Substitutions in a nanobody directed at a Bacteroidota acylphosphatase

The target is an acylphosphatase from Bacteroidota, a small enzyme of a family that hydrolyzes acyl phosphates. The binder is a nanobody (VHH) of 122 residues.

Target sequence: MTALQITISGRVQGVGFRYYIFRAAQELRIKGIIKNLPDGKVYIEAEGDPQNIEIFLEKCREGPPLAYVTHIHITECLPSGYNDFRVAYGY

Starting nanobody: EVQLQASGGGLVQAGGSLRLSCAASGSSFRIYVMAWYRQSPGKERELVAKSTGGTNSYADSVKGRFTISNDAAKNTVDLQMNSLKPEDTAVYYCNAEAAYPGRGTIDIIIVWGQGTQVTVSS

Predicted structure:
């Protein structure tokens, strides 16, 4: 079980990024949350098998076609115990 | 600061070949991934080829015709494009990823090169 906090910078809001990542999380059985931040970044907490987490990170680096990812900051963390992967609203 | 320079585009007849080159220069860093993307007018950007260490992958539309190669000593990646079709006409972009590990953290910087036009005439 690997747990990460991921912050993604670039042209990443308003481009379908959260939906793109939600789909990837379902395919890879990643649990956690994704949300837009007020500064224009995207924040993710992700938990899953180490191999699937690496594939999930590849999806984060690529992004959907309209996105331009320029920086990803990753912090290792303890698992929070998420049961699903959710998209947070309010941004 | 890392910069990417793409070259090798141009006009070519269908069935012809071109070789694109992407060179990284600037501040010292370790390249993790190099990739080629393309975008045709009216279409979404698509991944064409990707090199991660010793592993290469390709879009289905170019398999068997395009070959990505990596020169870690020169920090370059080339895309050999054979049996070109008019459908391959696009602006081709390279990008590179560099990882900066820290204490309990990793920062991944992604740099995009400017595009080079490839035009395949019938």
């Amino acid at each position: 079980m690997t747990a990460l906090q991921i912050t993604i910078s670039g042209r990443v809001q308003g481009v379908g990024f959260r939906y793109y990542i939600f789909r990837a999380a379902q395919e890879l059985r990643i649990k956690g949350i994704i949300k837009n931040l007020p500064d224009g970044k995207v924040y993710i907490e992700a938990e899953g098998d180490p191999q699937n987490i690496e594939i999930f990170l590849e999806k984060c680096r690529e992004g959907p076609p309209l996105a331009y990812v320029t920086h990803i900051h990753i912090t290792e963390c303890l698992p929070s115990g998420y049961n699903d992967f959710r998209v947070a609203y309010g941004y | 600061e890392v910069q990417l320079q793409a070259s090798g585009g141009g006009l070519v007849q269908a069935g012809g070949s071109l070789r694109l080159s992407c060179a990284a220069s600037g501040s010292s860093f370790r390249i993790y991934v190099m990739a080629w993307y393309r975008q045709s007018p009216g279409k979404e950007r698509e991944l064409v080829a990707k090199s991660t260490g010793g592993t290469n992958s390709y879009a289905d539309s170019v398999k068997g015709r395009f070959t990505i190669s990596n020169d870690a000593a020169k920090n370059t990646v080339d895309l050999q494009m054979n049996s070109l079709k008019p459908e391959d006409t696009a602006v081709y972009y390279c990008n590179a990823e560099a990882a900066y590990p820290g204490r309990g953290t990793i920062d991944i910087i992604i740099v995009w090169g400017q595009g080079t036009q490839v035009t395949v005439s019938s």

The site on the target comprises helix residues Glu58, Arg61 and Glu62, loop residues Pro64, Pro65 and Ala67, and a strand from Tyr68 to Glu76. Numbering is sequential along each chain and follows no antibody scheme. All structures and binding effects here are model predictions, so experiments could show something different.

In the starting complex, the binder's CDR3 lies along the target strand, with Gly104, Ile106, Ile108 and Ile110 making backbone hydrogen bonds to Glu76, Ile74, Ile72 and Thr70, respectively. Binder Glu97 forms a salt bridge with target Arg61, while framework residues Glu44, Arg45 and Trp112 meet the region from Pro65 to Val69. Each mutant is compared with the reference, the best design so far, which is initially this nanobody. Substitutions are always in the binder.

Ile106Val with Asp107Leu, in CDR3, is predicted to weaken binding greatly. In the reference, Ile106 pairs with the target backbone at Ile74, and Asp107 rests against and hydrogen-bonds to target His71 and His73. The mutant has no reliable placement on the target. Valine can still offer its backbone, whereas leucine lacks aspartate's hydrogen-bond acceptors, making position 107 the likelier cause.

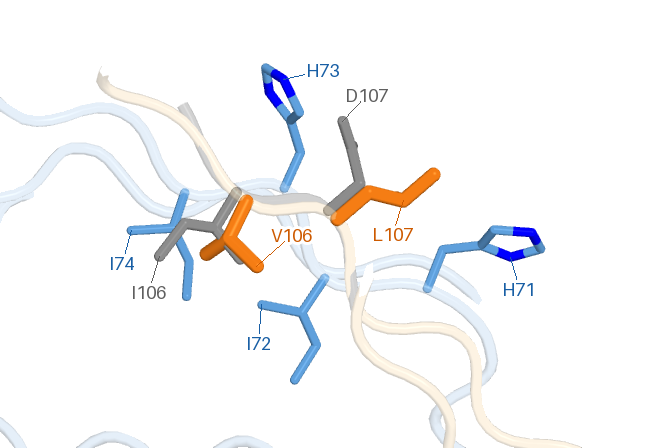
Ile106Val and Asp107Leu beside target His71, Ile72, His73 and Ile74, with old side chains in gray, new ones in orange and target residues in blue. Dashes in these pictures mark polar contacts in a single prediction; some don't hold up in repeat predictions, and the text doesn't count them.

Tyr32Phe in CDR1 with Ile110Gly in CDR3 comes out far behind in the prediction. Tyr32 has no lasting target contact, but Ile110 sits against target Arg61, Val69 and Thr70, and the mutant's binding geometry is uncertain. Glycine removes that side chain and loosens the backbone, which plausibly matters more than the hydroxyl lost at 32.

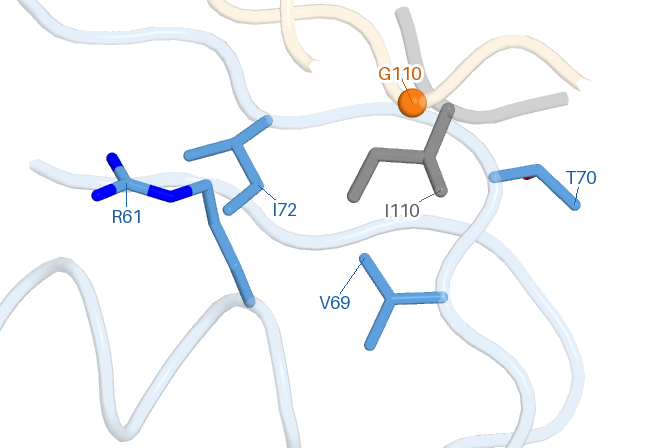
Ile110Gly with target Arg61, Val69, Thr70 and Ile72.

For Ile110His alone, the predicted effect is strongly negative. No dependable complex replaces the isoleucine's contacts with target Arg61, Val69 and Thr70. A flat, polar ring probably fits this spot less well than a branched hydrocarbon that also favors strand conformations.

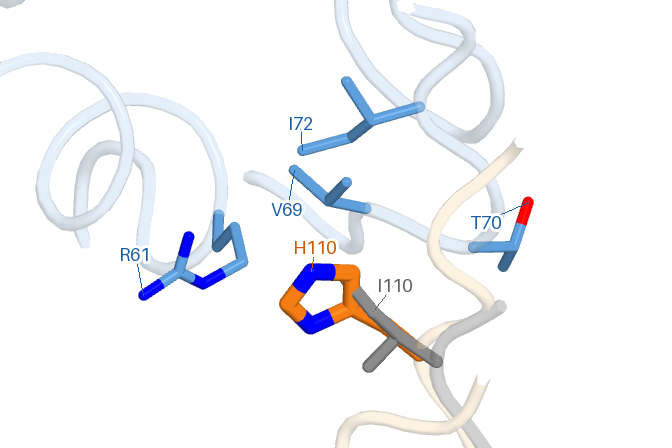
Ile110His laid onto the reference pose, with target Arg61, Val69, Thr70 and Ile72.

Asp107Leu by itself is predicted to weaken binding sharply, leaving the nanobody without a well-defined position. This substitution is therefore enough to account for the first mutant's result. Leucine is close to aspartate in size, so the likely loss is the polar pairing with target His71 and His73.

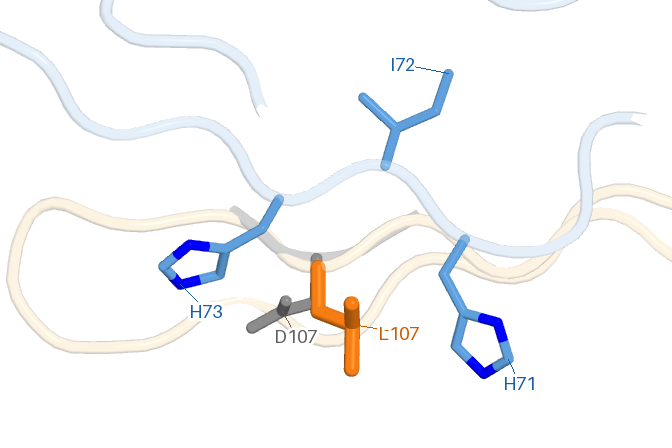
Asp107Leu with target His71, Ile72 and His73.

Tyr32Phe with Thr52Glu in CDR2 is predicted to strengthen binding, and this mutant becomes the reference. Neither original residue holds a steady contact, nor does Phe32, while Glu52 just grazes target Arg61. Attraction between their opposite charges may help, but the contact is thin and neither substitution is isolated. The result also points to Ile110Gly as the cause of the earlier loss involving Tyr32Phe.

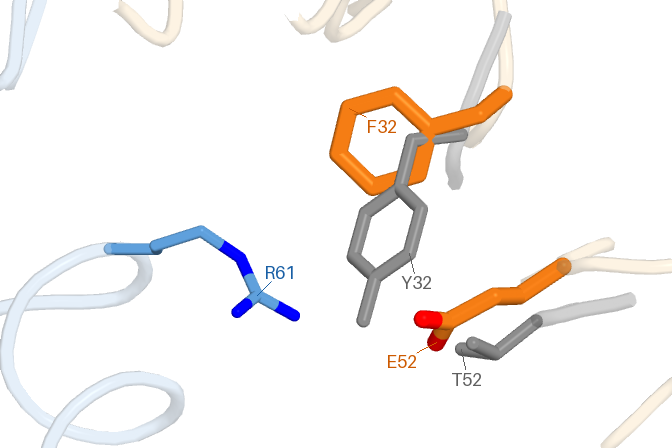
Thr52Glu and Tyr32Phe with target Arg61.

Ile106Glu with Asp107Gly comes out well behind in the prediction, by a large margin. The reference's bonds to target Ile74, His71 and His73 give way to an unresolved arrangement. Glycine cannot engage the histidines through a side chain, and moving the carboxylate back one position probably cannot compensate, since neighboring side chains in a strand point opposite ways.

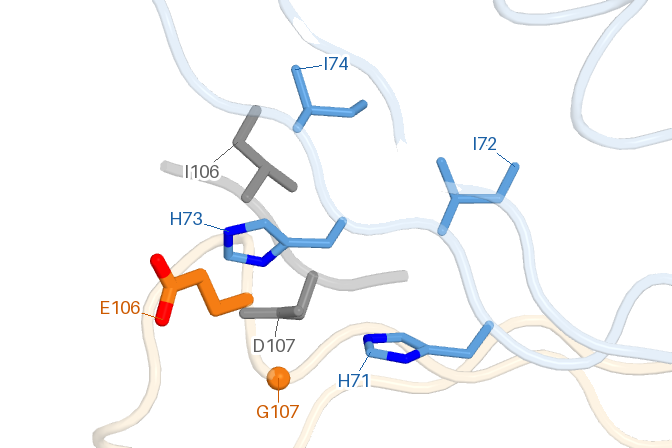
Ile106Glu and Asp107Gly laid onto the reference pose, with target His71, Ile72, His73 and Ile74.

For Phe29Tyr in CDR1, the predicted effect is positive, and the substitution is carried forward. Neither ring makes a steady target contact. Elsewhere, binder Phe32 now leans on target Arg61, while binder Trp112 loses its hydrogen bond to the Val69 backbone. The added hydroxyl may shift CDR1 slightly, but no direct contact explains the gain.

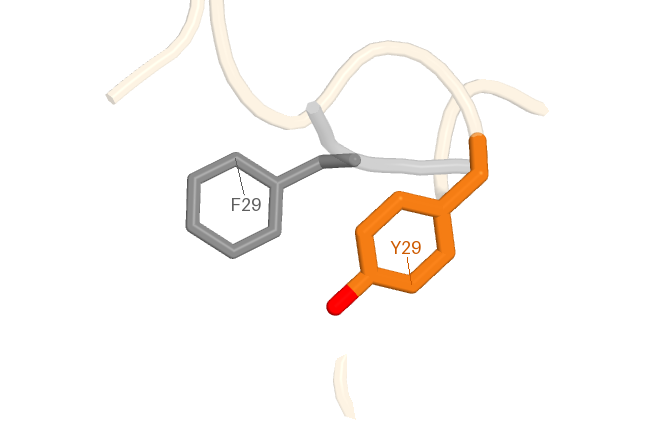
Phe29Tyr, with the old binder laid onto the new pose and no target residue near enough to draw.

Glu97Arg with Ile110Leu, both in CDR3, is predicted to weaken binding severely. In the reference, Glu97 lies against target Arg61 and forms a salt bridge with it, while Ile110 touches Arg61, Val69, Thr70 and Ile72. The mutant finds no convincing fit. Arginine at 97 would face a like charge and leucine branches differently from isoleucine, so either could be responsible.

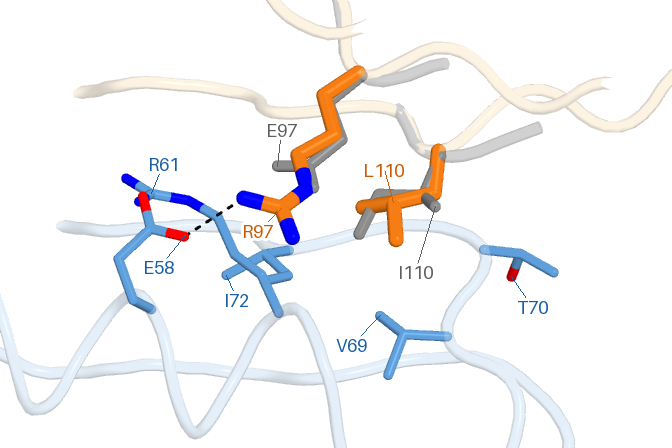
Ile110Leu and Glu97Arg with target Glu58, Arg61, Val69, Thr70 and Ile72.

Glu52Arg with Gly104Asp in CDR3 comes out behind in the prediction. In the current reference, Glu52 forms a salt bridge with target Arg61 while lying near the like-charged Glu58. Arg52 reverses this, pairing with Glu58 and sitting close to Arg61. Asp104 keeps the backbone bond to target Glu76. Binder Lys50 gains a salt bridge to Glu58 and Trp112 regains its bond to Val69, but Phe32 leaves Arg61. Engaging Arg61 may be worth more than engaging Glu58, although an aspartate near Glu76 could also carry a cost.

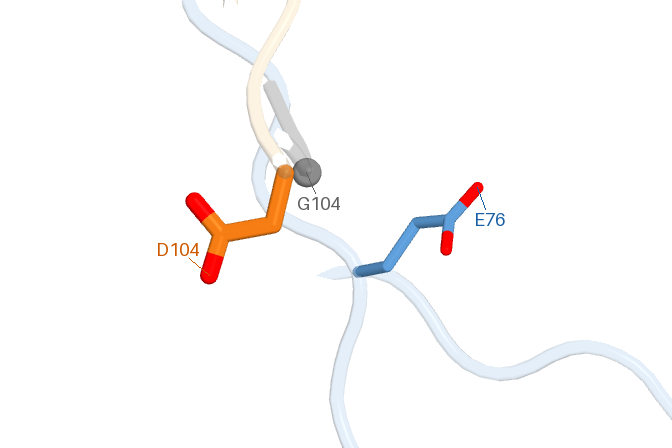
Gly104Asp with target Glu76.

For Glu52Trp with Ile109His in CDR3, the predicted effect is negative and large. Trp52 has no persistent target contact, so the salt bridge to Arg61 disappears. Binder Phe32 also loses Arg61, and Lys50 now lies near that like charge. His109 rests on target His71 as isoleucine does. The visible changes center on Arg61, which suggests position 52, though His109 may contribute.

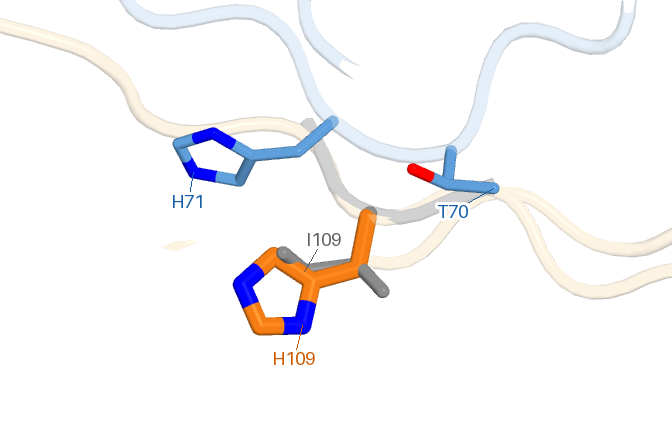
Ile109His with target Thr70 and His71.

Phe32Tyr with Glu97Gln leaves predicted binding about the same, and the reference stays. Tyr32 hydrogen-bonds to target Arg61, where phenylalanine offers only packing. Gln97 still lies against Arg61, with a hydrogen bond replacing the salt bridge. Framework Tyr37 of the binder now touches and hydrogen-bonds to target Glu62. These exchanges may each be neutral or may cancel.

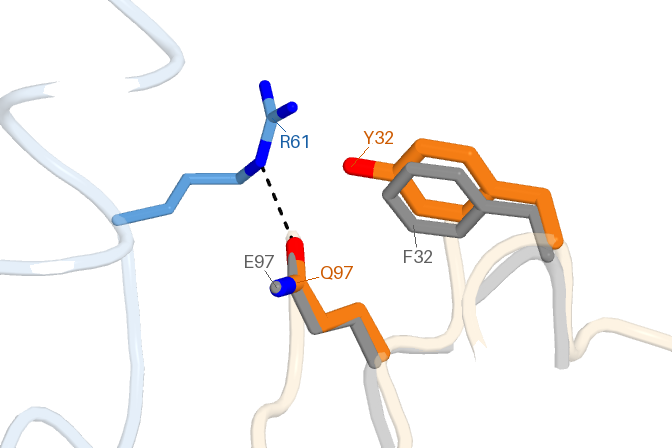
Glu97Gln and Phe32Tyr with target Arg61.

Thr55Ile in CDR2 with Glu97Gln comes out ahead in the prediction and becomes the reference. Position 55 has no steady target contact before or after. Gln97 again trades the salt bridge for a hydrogen bond to target Arg61, and binder Tyr37 again reaches Glu62. That recurrence suggests the glutamine permits the Tyr37 contact, perhaps by removing negative charge near the acidic helix. The advantage over the preceding mutant could come from Ile55 or from keeping Phe32, and the contacts do not settle which.

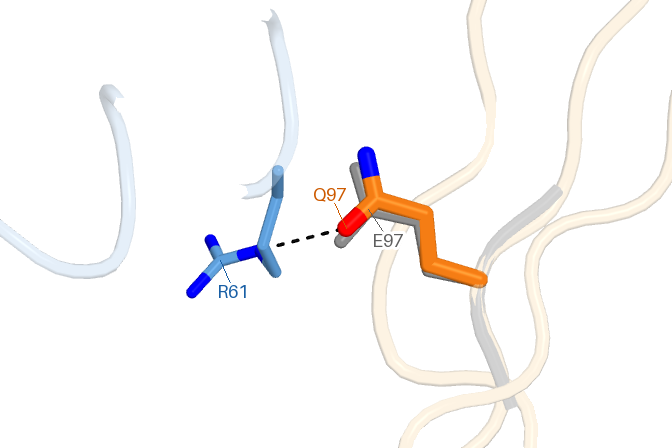
Glu97Gln with target Arg61.

Asp107Gln with Ile110Phe is predicted to weaken binding substantially, and no trustworthy complex emerges. Glutamine can hydrogen-bond, but it is longer than aspartate and uncharged, so it may miss target His71 and His73. Phenylalanine may be too bulky for isoleucine's place by Arg61, Val69 and Thr70. The two effects cannot be separated.

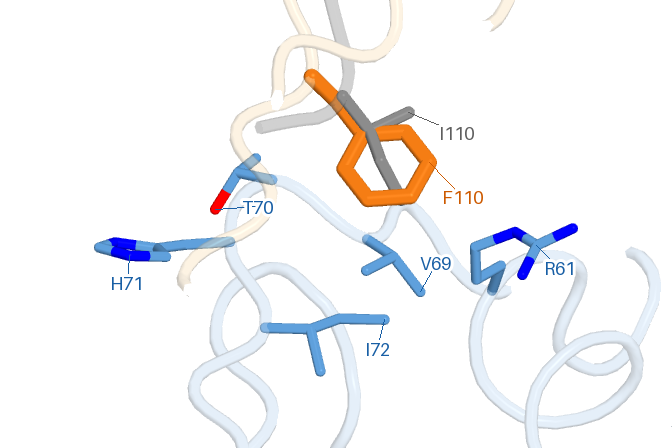
Ile110Phe with target Arg61, Val69, Thr70, His71 and Ile72.

Ile110Lys falls far behind in the prediction. The isoleucine's packing and its backbone bond to target Thr70 give way to an ill-defined placement. Lysine would bring positive charge next to Arg61, but histidine also fares badly here, so losing the branched nonpolar shape is probably the shared problem.

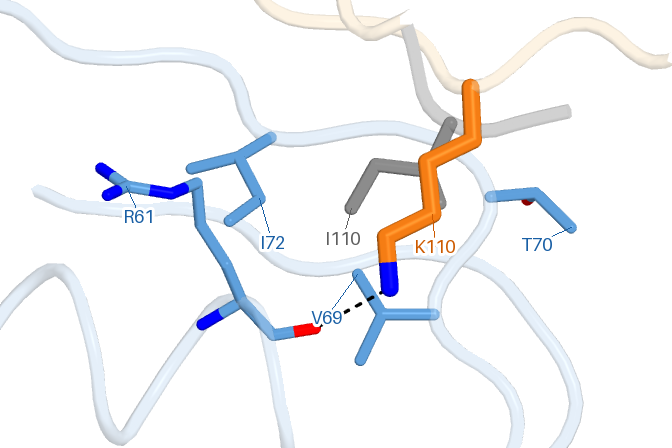
Ile110Lys with target Arg61, Val69, Thr70 and Ile72.

For Ile106Pro with Ile108Val, the predicted effect is heavily negative, and the mutant's position on the target is uncertain. In the reference, these residues pair with the target backbone at Ile74 and Ile72, and Ile108 also touches Arg61. Proline has no amide hydrogen to donate and tends to break strands, making it the likelier cause, although the shorter valine may also lose packing.

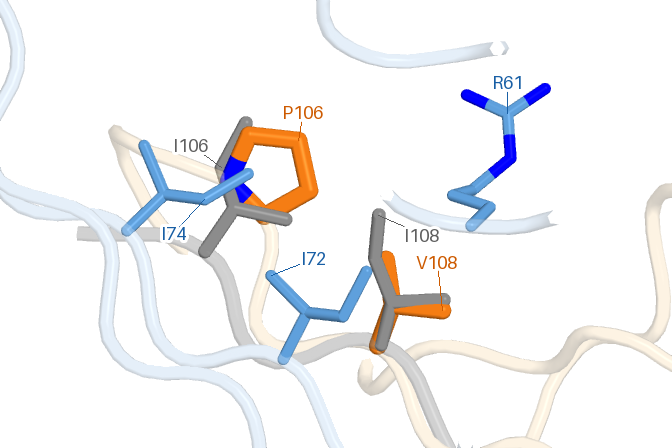
Ile108Val and Ile106Pro laid onto the reference pose, with target Arg61, Ile72 and Ile74.

Ile106Pro with Ile110Glu is predicted to weaken binding markedly, again without a credible docked arrangement. Both substitutions fall on residues paired with the target strand, at Ile74 and Thr70. Glutamate might attract target Arg61, but any such benefit evidently does not offset the proline and the loss of isoleucine's packing.

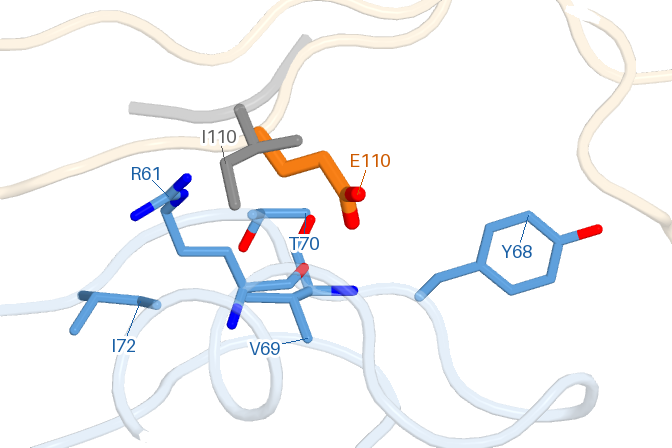
Ile110Glu laid onto the reference pose, with target Arg61, Tyr68, Val69, Thr70 and Ile72.

The best design overall carries Phe29Tyr, Tyr32Phe, Thr52Glu, Thr55Ile and Glu97Gln. It comes out far ahead of the starting nanobody in the prediction, with a confidently modelled interface.

Final nanobody: EVQLQASGGGLVQAGGSLRLSCAASGSSYRIFVMAWYRQSPGKERELVAKSEGGINSYADSVKGRFTISNDAAKNTVDLQMNSLKPEDTAVYYCNAQAAYPGRGTIDIIIVWGQGTQVTVSS

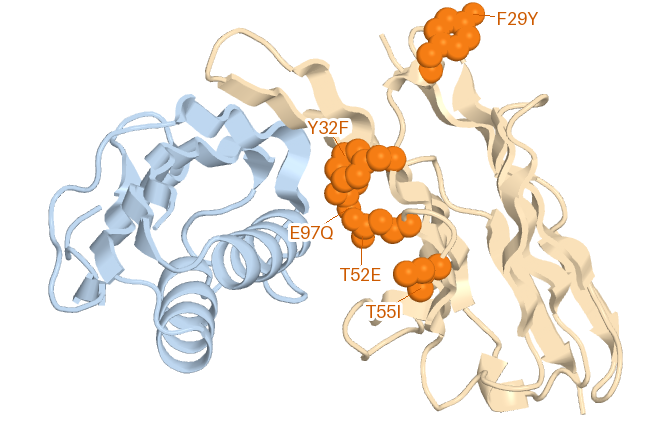
The whole final complex, with the target in pale blue, the binder in pale orange and the side chains that differ from the start as orange spheres.

Against this target, the predictions favor an intact CDR3 strand, with binder positions 104, 106, 108 and 110 paired to the target backbone at Glu76, Ile74, Ile72 and Thr70. The clearest side-chain preferences, each supported by single substitutions, are aspartate at 107 for target His71 and His73, and branched, nonpolar isoleucine at 110 for Arg61, Val69 and Thr70. The isoleucines at 106, 108 and 109 seem best kept, though they are only ever changed in combination.

The predictions also favor surrounding target Arg61, with binder Phe32 and Ile108 for packing, Glu52 for opposite charge and Gln97 for a neutral hydrogen bond. The framework completes the interface, with Tyr37 at target Glu62, Glu44 and Arg45 at the Pro65 loop, and Trp112 at Tyr68. Binder Tyr29 is favored without a steady contact, while the contribution of Ile55 is unresolved. The changes to avoid are replacing Asp107 or Ile110 and, on evidence from paired substitutions, putting proline in the strand, arginine at 52 or 97, or tryptophan at 52.